# Nanobody design against a DUF3572 domain-containing protein

The target is a DUF3572 domain-containing protein from Hyphomicrobiales, and the sequence used here may represent just one domain of it.

Target sequence: MKDITRPTSRTAGATKSTPDAETLAVSALSFIASDPVLMPRFLAMSGIEASDIRRAAAEPGFLAGVLNFLLAHEPSLMAFCEATGSDPAQVGRAAQMLPGGDGSFDRST

The site is mostly helical, with hydrophobic side chains bordered by polar and charged ones. The binder is a 114-residue nanobody (VHH), numbered sequentially along its chain and not by an antibody scheme.

Starting design: DVQLQESGGGLVQAGGSLRLSCAASGSTDDIFLRGWWRQAPGKEREFVARIRFDGSAGLADSVKGRFTISIDSAENTLALQMNRLKPEDTAVYYCFAIGFGFYWGQGTQVTVSS

This is the structural model for those sequences.
């Protein structure tokens, strides 16, 4: 199967403003879900059982948790940033801007 | 495997409306988030909207107030209602779904003429 999960940002920054935090979080989630190692690791590190993913994904802090997962694991963060043309500071700011961005993934789930 | 098929694209005048649909088939039990990306010629792919399993929606700032994302009760069809369309909305629109894997369709062309 070809990797068709990469939302491309090849022309990122040419004439456009900074991507919003939700855009970056969905990109990160797509990146994680495209990788058969990262997706199980994300669930394990987040304390999410596979049978509970739909409920967990509905929580307000879920997208911030996706970004915080990358921020906590530098090799994955750097791979994501390379693939999308993002930088780690941008990821960190996006995580802070999203609901639950203070690391409160465990507050509501 | 999940297969996604977009429909409803076409040519429309600025100020007009279009409704895109995305039919999902295959094993969708693990899908927890669905949405739309778009890509204009010579530009990077841009997030448009996503909807969570419980119906909670999020939209990119560039389309807030003009676009609405929804899922019917069977969760087999995702919709994007696009109102007050502008020439800058011209793009190929891709439906996507996320579960334990990432899935996306072939895209449907939307062209907005001035």
């Amino acid at each position: 199967m070809k990797d068709i999960t990469r939302p491309t940002s090849r022309t990122a920054g040419a004439t456009k403003s900074t991507p919003d935090a939700e855009t970056l979080a969905v990109s990160a989630l797509s990146f994680i879900a495209s990788d058969p190692v990262l997706m199980p690791r994300f669930l394990a590190m987040s304390g999410i059982e596979a049978s509970d993913i739909r409920r967990a994904a509905a929580e307000p802090g879920f997208l911030a948790g996706v970004l915080n997962f990358l921020l906590a694991h530098e090799p994955s963060l750097m791979a994501f940033c390379e693939a999308t043309g993002s930088d780690p500071a941008q990821v960190g700011r996006a995580a802070q801007m999203l609901p639950g961005g203070d690391g409160s993934f465990d507050r509501s789930t | 495997d999940v297969q996604l098929q977009e429909s409803g694209g076409g040519l429309v005048q600025a100020g007009g409306s279009l409704r895109l649909s995305c039919a999902a088939s295959g094993s969708t039990d693990d899908i927890f988030l669905r949405g739309w990306w778009r890509q204009a010629p010579g530009k990077e792919r841009e997030f448009v909207a996503r909807i969570r399993f419980d119906g909670s929606a999020g939209l990119a700032d560039s389309v807030k107030g003009r676009f609405t994302i929804s899922i019917d009760s069977a969760e087999n069809t995702l919709a994007l209602q696009m109102n007050r369309l502008k020439p800058e909305d011209t793009a190929v629109y891709y439906c996507f779904a996320i579960g334990f894997g990432f899935y996306w369709g072939q895209g449907t062309q939307v062209t907005v003429s001035s």

At the outset, the binder's CDR1 lies against the target around Leu29, Ile53 and Arg54. CDR2 reaches target Glu22 and Ala58, CDR3 covers the surface around Ser30 and Ala33, and framework residues rest on Thr23, Val26 and Ser27.

Every structure and effect described here comes from a structure prediction model, and binding has not been measured. Each round is compared with the working design, the best one up to that point.

## Round 1: p.Phe100Leu

The CDR3 replacement p.Phe100Leu is predicted to boost binding. Binder Phe100 lies against target Leu43, Ala50 and Ile53, whereas leucine keeps only Ala50, and binder Phe32 also loses touch with target Met39. The contacts do not explain the gain, although a smaller hydrophobic side chain may be easier to accommodate here. Leu100 enters the working design.

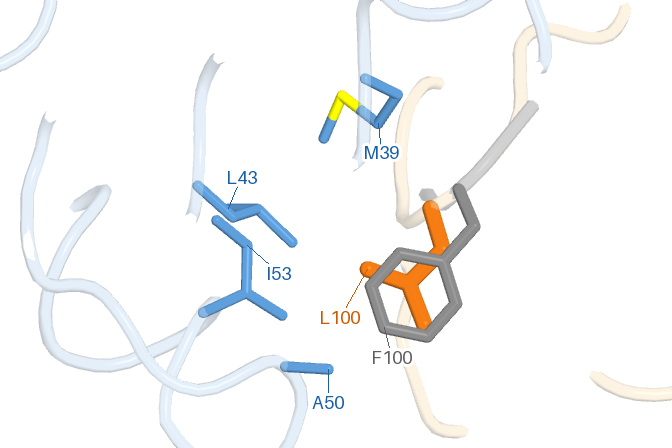
Close-up of p.Phe100Leu with target Met39, Leu43, Ala50 and Ile53, showing the old side chain in gray, the new one in orange and target residues in blue. Only one of the repeated predictions is pictured each time, with dashes for its possible hydrogen bonds; some don't hold up in repeat predictions, and the text doesn't count them.

## Round 2: p.Gly58Arg

In CDR2, p.Gly58Arg leaves predicted binding about the same. Glycine only grazes target Glu22, while arginine lies along it and forms salt bridges with both Glu22 and Asp20. Binder Arg52 also pairs with Glu22, and binder Leu33 and Leu100 pick up target Val26 and Ile53, respectively. Exposed salt bridges must repay the cost of displacing water and ordering long side chains, which may cancel the benefit here. Gly58 stays.

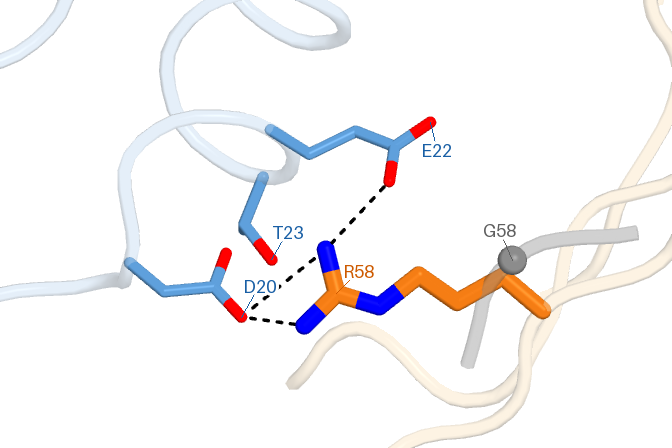
Close-up of p.Gly58Arg with target Asp20, Glu22 and Thr23.

## Round 3: p.Phe32Ile and p.Ala57Glu

Together, p.Phe32Ile in CDR1 and p.Ala57Glu in CDR2 are predicted to diminish binding. Binder Phe32 nestles among target Leu29, Ile53, Arg54, Ala57 and Phe62, and the shorter isoleucine no longer reaches Leu29. Binder position 57 makes no lasting contact as either alanine or glutamate, though binder Arg52 gains a hydrogen bond to the backbone of target Ala57. A less well-filled pocket is a plausible cause, but the two effects cannot be separated. Neither replacement is kept.

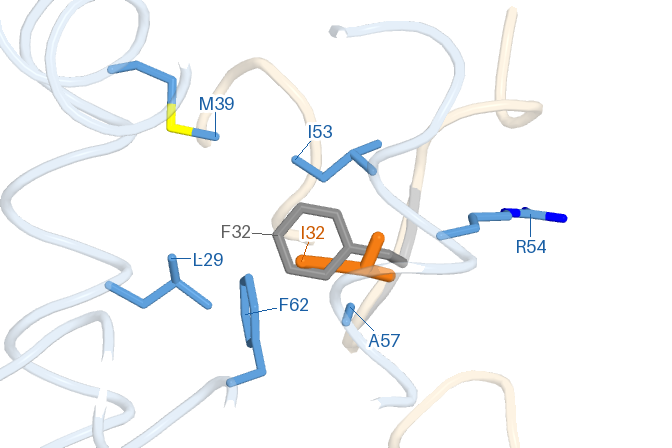
Close-up of p.Phe32Ile with target Leu29, Met39, Ile53, Arg54, Ala57 and Phe62.

## Round 4: p.Arg52Phe

With p.Arg52Phe in CDR2, the nanobody is predicted to bind more tightly. In the working design, binder Arg52 merely skims target Ala57, Ala58, Glu59 and Leu63. Phenylalanine settles against target Ala57, Phe62 and Leu63, a nonpolar patch that probably suits an aromatic ring better than a charged group. Phe52 is carried forward.

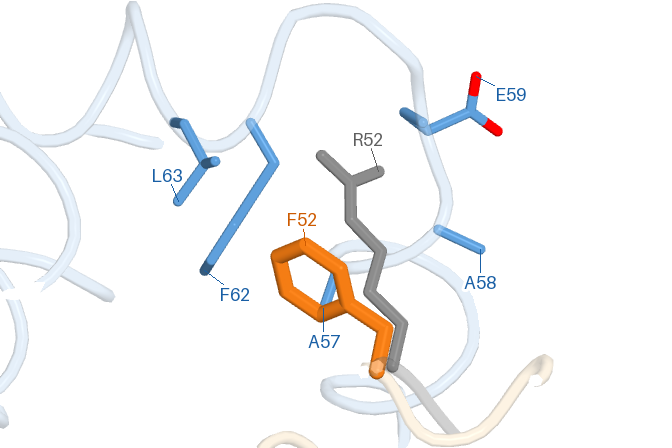
Close-up of p.Arg52Phe with target Ala57, Ala58, Glu59, Phe62 and Leu63.

## Round 5: p.Leu100Asp

Placing p.Leu100Asp in CDR3 is predicted to diminish binding. Leucine touches target Ala50, but aspartate finds no stable partner, and the backbone hydrogen bond between binder Phe102 and target Ala33 disappears. A short, charged side chain is likely a poor match for this hydrophobic edge. Leu100 remains.

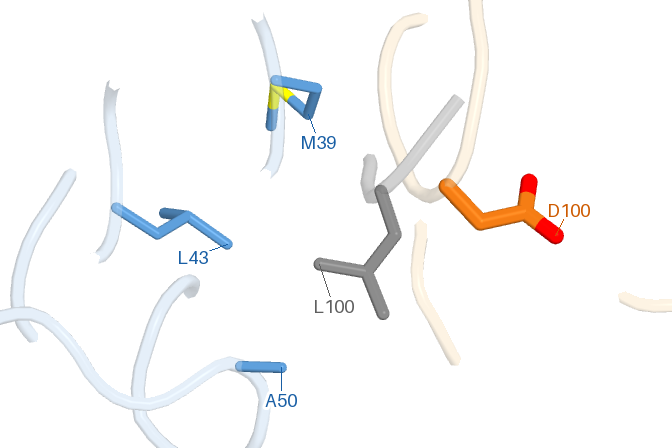
Close-up of p.Leu100Asp with target Met39, Leu43 and Ala50.

## Round 6: p.Phe32Tyr and p.Leu100Ile

The variant combining p.Phe32Tyr and p.Leu100Ile is predicted to bind much more weakly. Binder Tyr32 keeps most of the CDR1 pocket but loses target Met39, which Phe32 touches again in the current working design. In CDR3, Ile100 gives up leucine's close contact with target Ala50 and only brushes it and the surrounding surface. The backbone hydrogen bond from binder Phe102 to target Ala33 also breaks. This round alone cannot divide the loss between the replacements, and both are dropped.

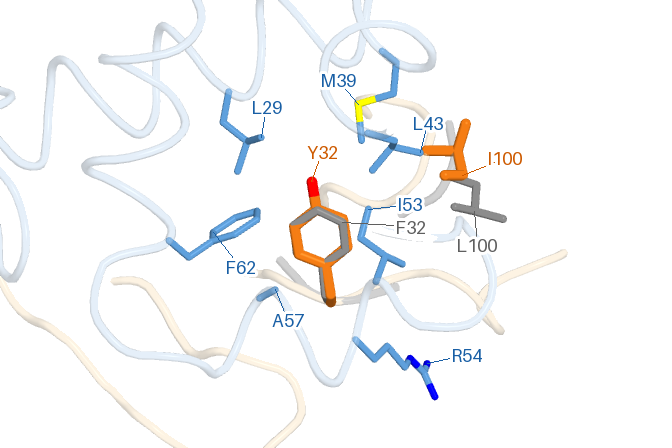
Close-up of p.Phe32Tyr and p.Leu100Ile with target Leu29, Met39, Leu43, Ile53, Arg54, Ala57 and Phe62.

## Round 7: p.Ile31Leu and p.Gly99Lys

Pairing p.Ile31Leu in CDR1 with p.Gly99Lys in CDR3 is predicted to diminish binding sharply. Beforehand, binder Ile31 hydrogen-bonds through its backbone to target Arg54, and Gly99 sits lightly against target Met39. The variant cannot be placed reliably on the target, so its contacts are unknown. Lysine may not fit where glycine does, or leucine may reshape CDR1. The working design is unchanged.

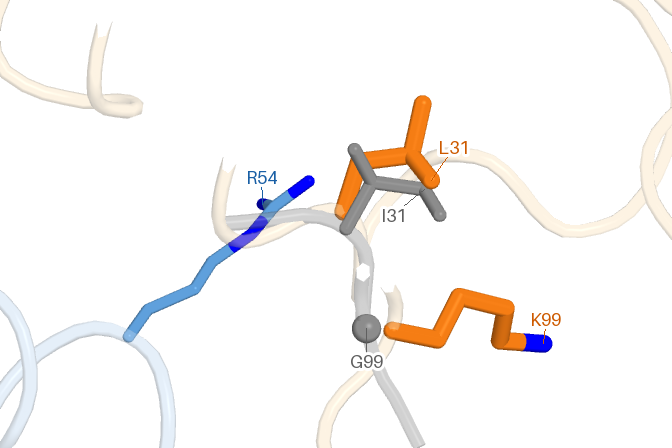
Close-up of p.Ile31Leu and p.Gly99Lys, laid onto the earlier design's pose, with target Arg54.

## Round 8: p.Thr28Ser

Predicted binding is essentially unchanged by p.Thr28Ser in CDR1. Both residues make the same backbone hydrogen bond to target Arg54, so threonine's extra methyl group appears to matter little. Thr28 stays.

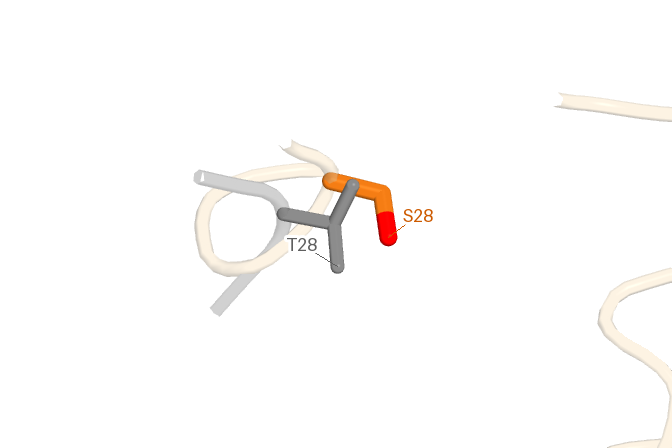
Close-up of p.Thr28Ser, with no target residue near enough to be drawn.

## Round 9: p.Phe96Glu

The CDR3 replacement p.Phe96Glu has little effect on predicted binding. It trades the ring's contact with target Val26 for a hydrogen bond to target Ser30. Binder Ile98 gains contact with target Ala33, while binder Phe102 loses its backbone hydrogen bond to that residue. These changes may roughly balance at a spot offering both polar and nonpolar partners. Phe96 is retained.

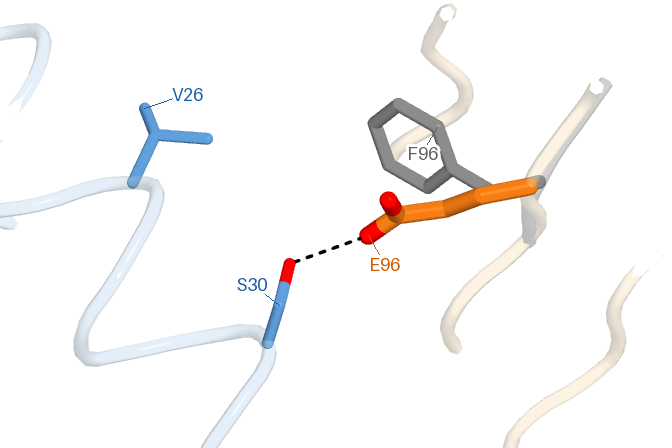
Close-up of p.Phe96Glu with target Val26 and Ser30.

## Round 10: p.Phe32Tyr

On its own, p.Phe32Tyr is predicted to diminish binding. The CDR1 ring again loses target Met39, and binder Phe102 loses both its backbone hydrogen bond to target Ala33 and its contact with Ser34. The added hydroxyl may sit badly in the largely nonpolar pocket and shift the neighboring loop. The loss is smaller than in round 6, suggesting that Ile100 adds a penalty there. Phe32 stays.

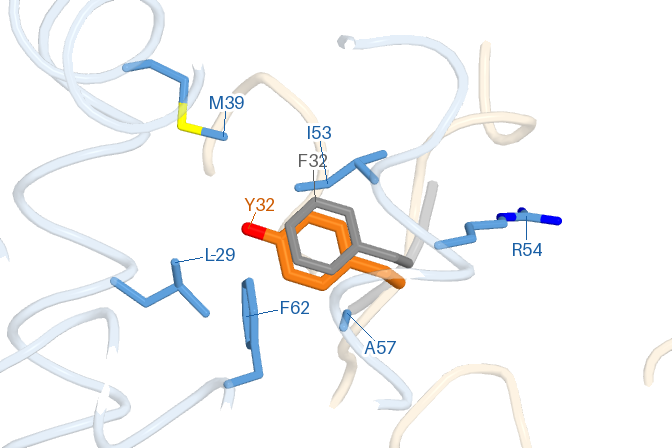
Close-up of p.Phe32Tyr with target Leu29, Met39, Ile53, Arg54, Ala57 and Phe62.

## Round 11: p.Phe32Gln

A nanobody carrying p.Phe32Gln is predicted to bind far more weakly. Phenylalanine fills the pocket lined by target Leu29, Met39, Ile53 and Phe62, whereas the glutamine variant has no dependable modelled position. A flexible, polar amide probably cannot replace the ring as a hydrophobic anchor. The replacement is discarded.

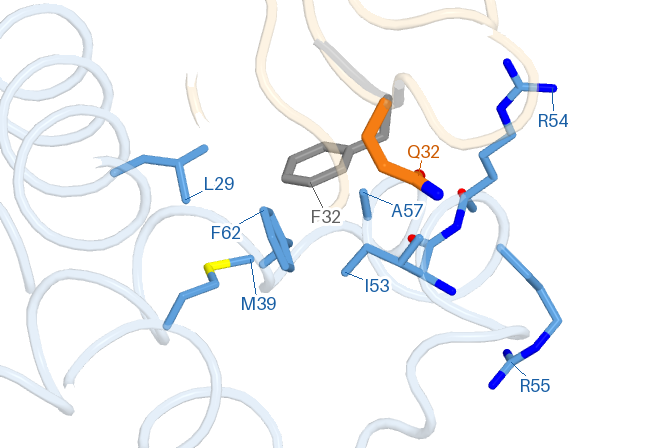
Close-up of p.Phe32Gln, laid onto the earlier design's pose, with target Leu29, Met39, Ile53, Arg54, Ala57 and Phe62.

## Round 12: p.Asp30Tyr and p.Phe32Asp

The CDR1 pair p.Asp30Tyr and p.Phe32Asp is predicted to diminish binding severely. Binder Asp30 makes only glancing contact with target Ile53 and Arg54, while Phe32 occupies the pocket beside them. With both replaced, no trustworthy complex emerges. Burying a carboxylate would be costly, in keeping with the glutamine result, but the share due to Tyr30 is unknown. Neither is adopted.

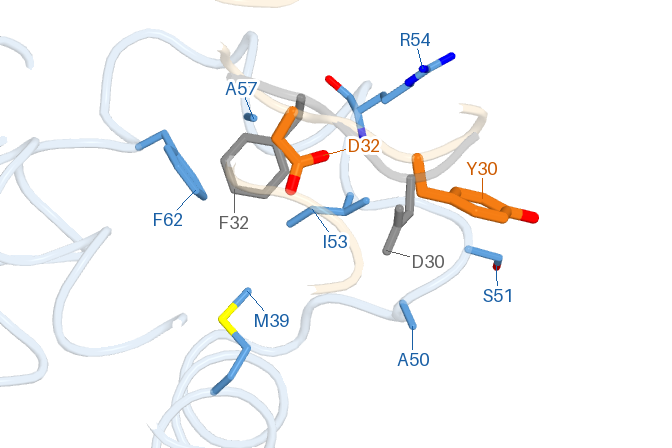
Close-up of p.Asp30Tyr and p.Phe32Asp, laid onto the earlier design's pose, with target Met39, Ala50, Ile53, Arg54, Ala57 and Phe62.

## Round 13: p.Leu33Met

With p.Leu33Met in CDR1, predicted binding holds about level. Leucine is at the edge of contact with target Leu29, and the longer methionine lies against both Leu29 and Val26. The extra contact brings no clear gain, perhaps because methionine gives up more flexibility on binding. Leu33 stays.

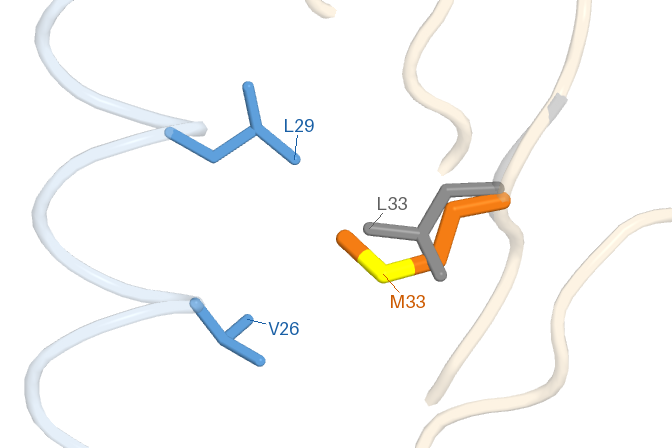
Close-up of p.Leu33Met with target Val26 and Leu29.

## Round 14: p.Gly58Leu and p.Phe102Leu

Combining p.Gly58Leu in CDR2 with p.Phe102Leu in CDR3 is predicted to boost binding. Binder Leu58 rests against target Glu22, which glycine hardly reaches. Binder Leu102 preserves phenylalanine's contacts with target Ser30, Ala33 and Ser34, including the backbone hydrogen bond to Ala33, and adds target Ile4. Either replacement could supply the gain, and both enter the working design.

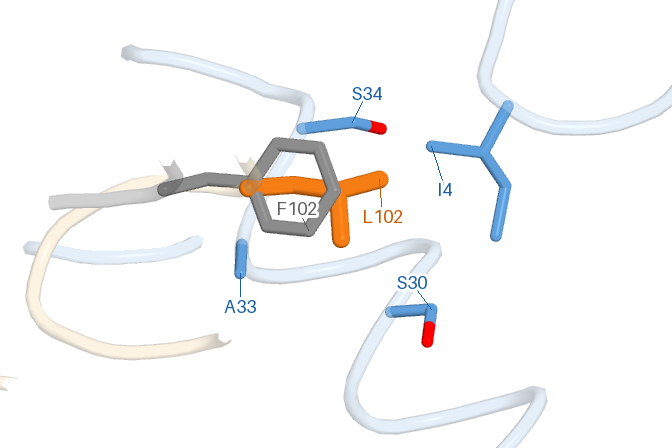
Close-up of p.Phe102Leu with target Ile4, Ser30, Ala33 and Ser34.

## Round 15: p.Ile98Tyr

In CDR3, p.Ile98Tyr is predicted to diminish binding greatly. Isoleucine fits against target Leu29 and Ser30, but the tyrosine variant's placement is too uncertain to assign contacts. A long ring with a polar tip may be too bulky for this position against the helix. Ile98 remains.

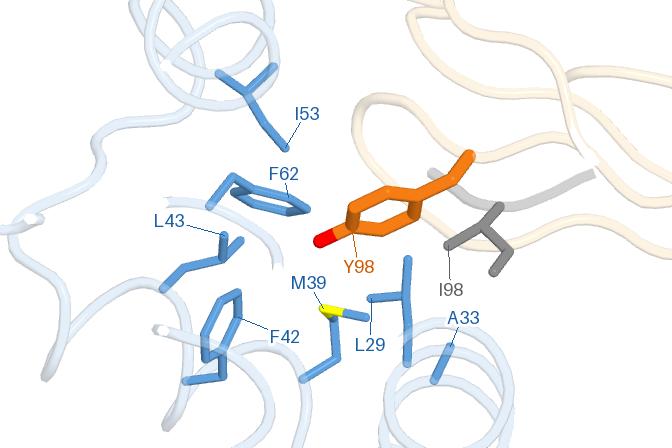
Close-up of p.Ile98Tyr with target Leu29, Ala33, Met39, Phe42, Leu43, Ile53 and Phe62.

## Round 16: p.Ile31Glu

The p.Ile31Glu variant is predicted to bind much more weakly. Binder Ile31 contacts target Arg54 through a backbone hydrogen bond, which glutamate could in principle keep, yet the model finds no convincing arrangement of the complex. The contacts do not account for this; isoleucine's side chain may help hold CDR1 in shape. Ile31 is retained.

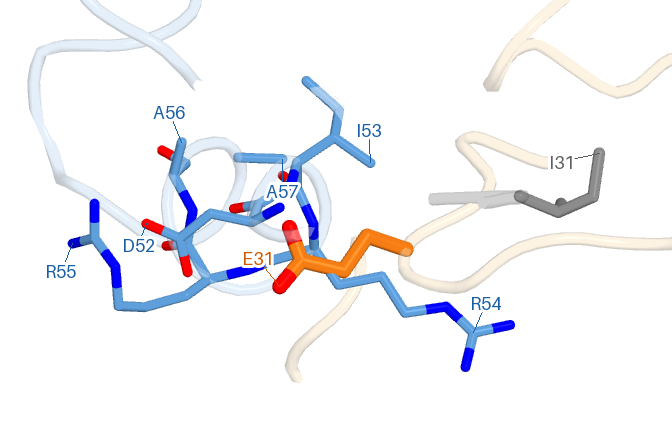
Close-up of p.Ile31Glu, laid onto the earlier design's pose, with target Asp52, Ile53, Arg54, Arg55, Ala56 and Ala57.

## Round 17: p.Leu58Arg

The CDR2 replacement p.Leu58Arg is predicted to boost binding. Arginine lies along target Glu22, as leucine does, and adds a salt bridge to it. Binder Phe32 recovers contact with target Met39, while binder Leu102 lets go of target Ile4. Arginine is neutral relative to glycine in round 2, so its value seems to depend on context. One possibility is that binder Arg52 no longer competes for Glu22, although position 102 has also changed. Arg58 is carried forward.

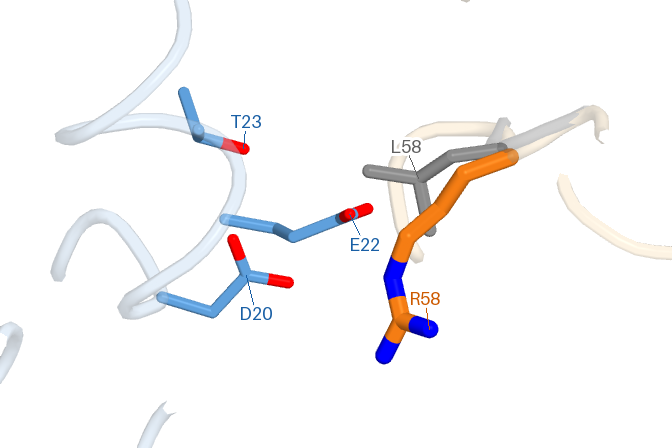
Close-up of p.Leu58Arg with target Asp20, Glu22 and Thr23.

## Round 18: p.Phe52Tyr

With p.Phe52Tyr in CDR2, the nanobody is predicted to bind more weakly. Phenylalanine sits snugly on target Ala57, Phe62 and Leu63, whereas tyrosine only skims Ala57 and Leu63. Binder Phe32 loses target Met39 and framework Phe47 loses target Val26, though binder Asp61 is no longer close to the like-charged target Asp20. The hydroxyl probably keeps the ring from seating on the nonpolar patch. Phe52 stays.

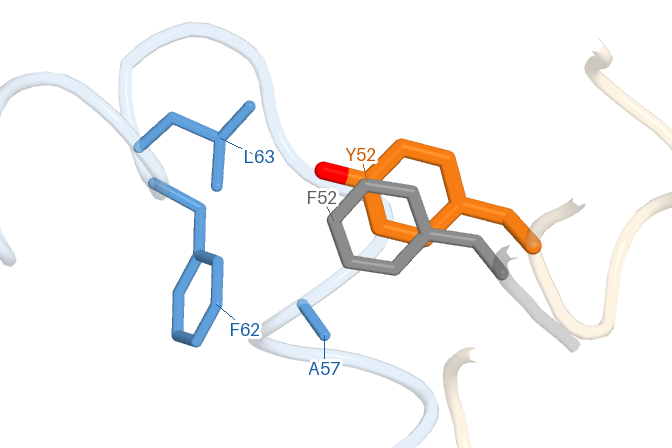
Close-up of p.Phe52Tyr with target Ala57, Phe62 and Leu63.

## The final design

The best design overall comes from round 17 and carries p.Arg52Phe, p.Gly58Arg, p.Phe100Leu and p.Phe102Leu relative to the start. It is predicted to bind far more tightly than the starting nanobody, and its interface is modelled with confidence.

Final design: DVQLQESGGGLVQAGGSLRLSCAASGSTDDIFLRGWWRQAPGKEREFVARIFFDGSARLADSVKGRFTISIDSAENTLALQMNRLKPEDTAVYYCFAIGLGLYWGQGTQVTVSS

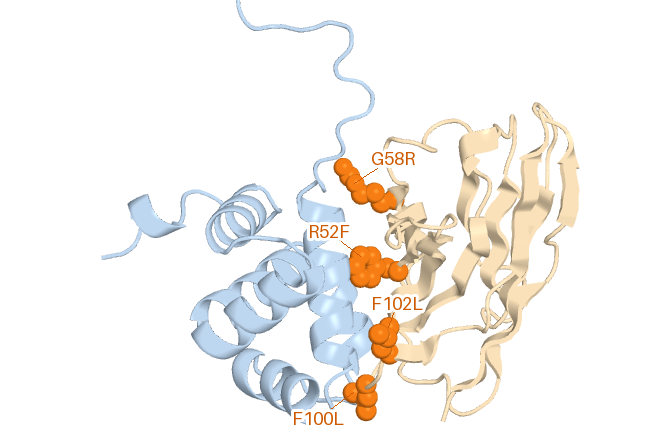
The whole final complex, with the target in pale blue, the binder in pale orange and the side chains that differ from the start as orange spheres.

## What this target wants from a binder

The predictions favor phenylalanine at binder position 32, in the pocket formed by target Leu29, Met39, Ile53, Arg54, Ala57 and Phe62, and at position 52, against target Ala57, Phe62 and Leu63. They also favor keeping Ile31 in the CDR1 stretch where the backbones of binder residues 28, 29 and 31 hydrogen-bond to target Arg54.

In CDR3, the preference is for medium-sized aliphatic side chains: Ile98 against target Leu29 and Ser30, and Leu100 against Ala50. Leu102 is compatible with the backbone hydrogen bond to target Ala33, though its own contribution is not isolated. At the acidic edge, binder Arg50 and Arg58 pair with target Glu22, with Arg58 favored in the later background. Positions 28, 33 and 96 tolerate the replacements tried.

The predictions argue against tyrosine at binder positions 32, 52 and 98, glutamine at 32, glutamate at 31 and aspartate at 100, and they cast doubt on isoleucine at 100. Like charges remain close between binder Arg34 and target Arg54 and between binder Asp61 and target Asp20, but neither binder position is tested. Overall, the predictions favor well-fitted nonpolar side chains on the hydrophobic surface, with positive charge directed at Glu22.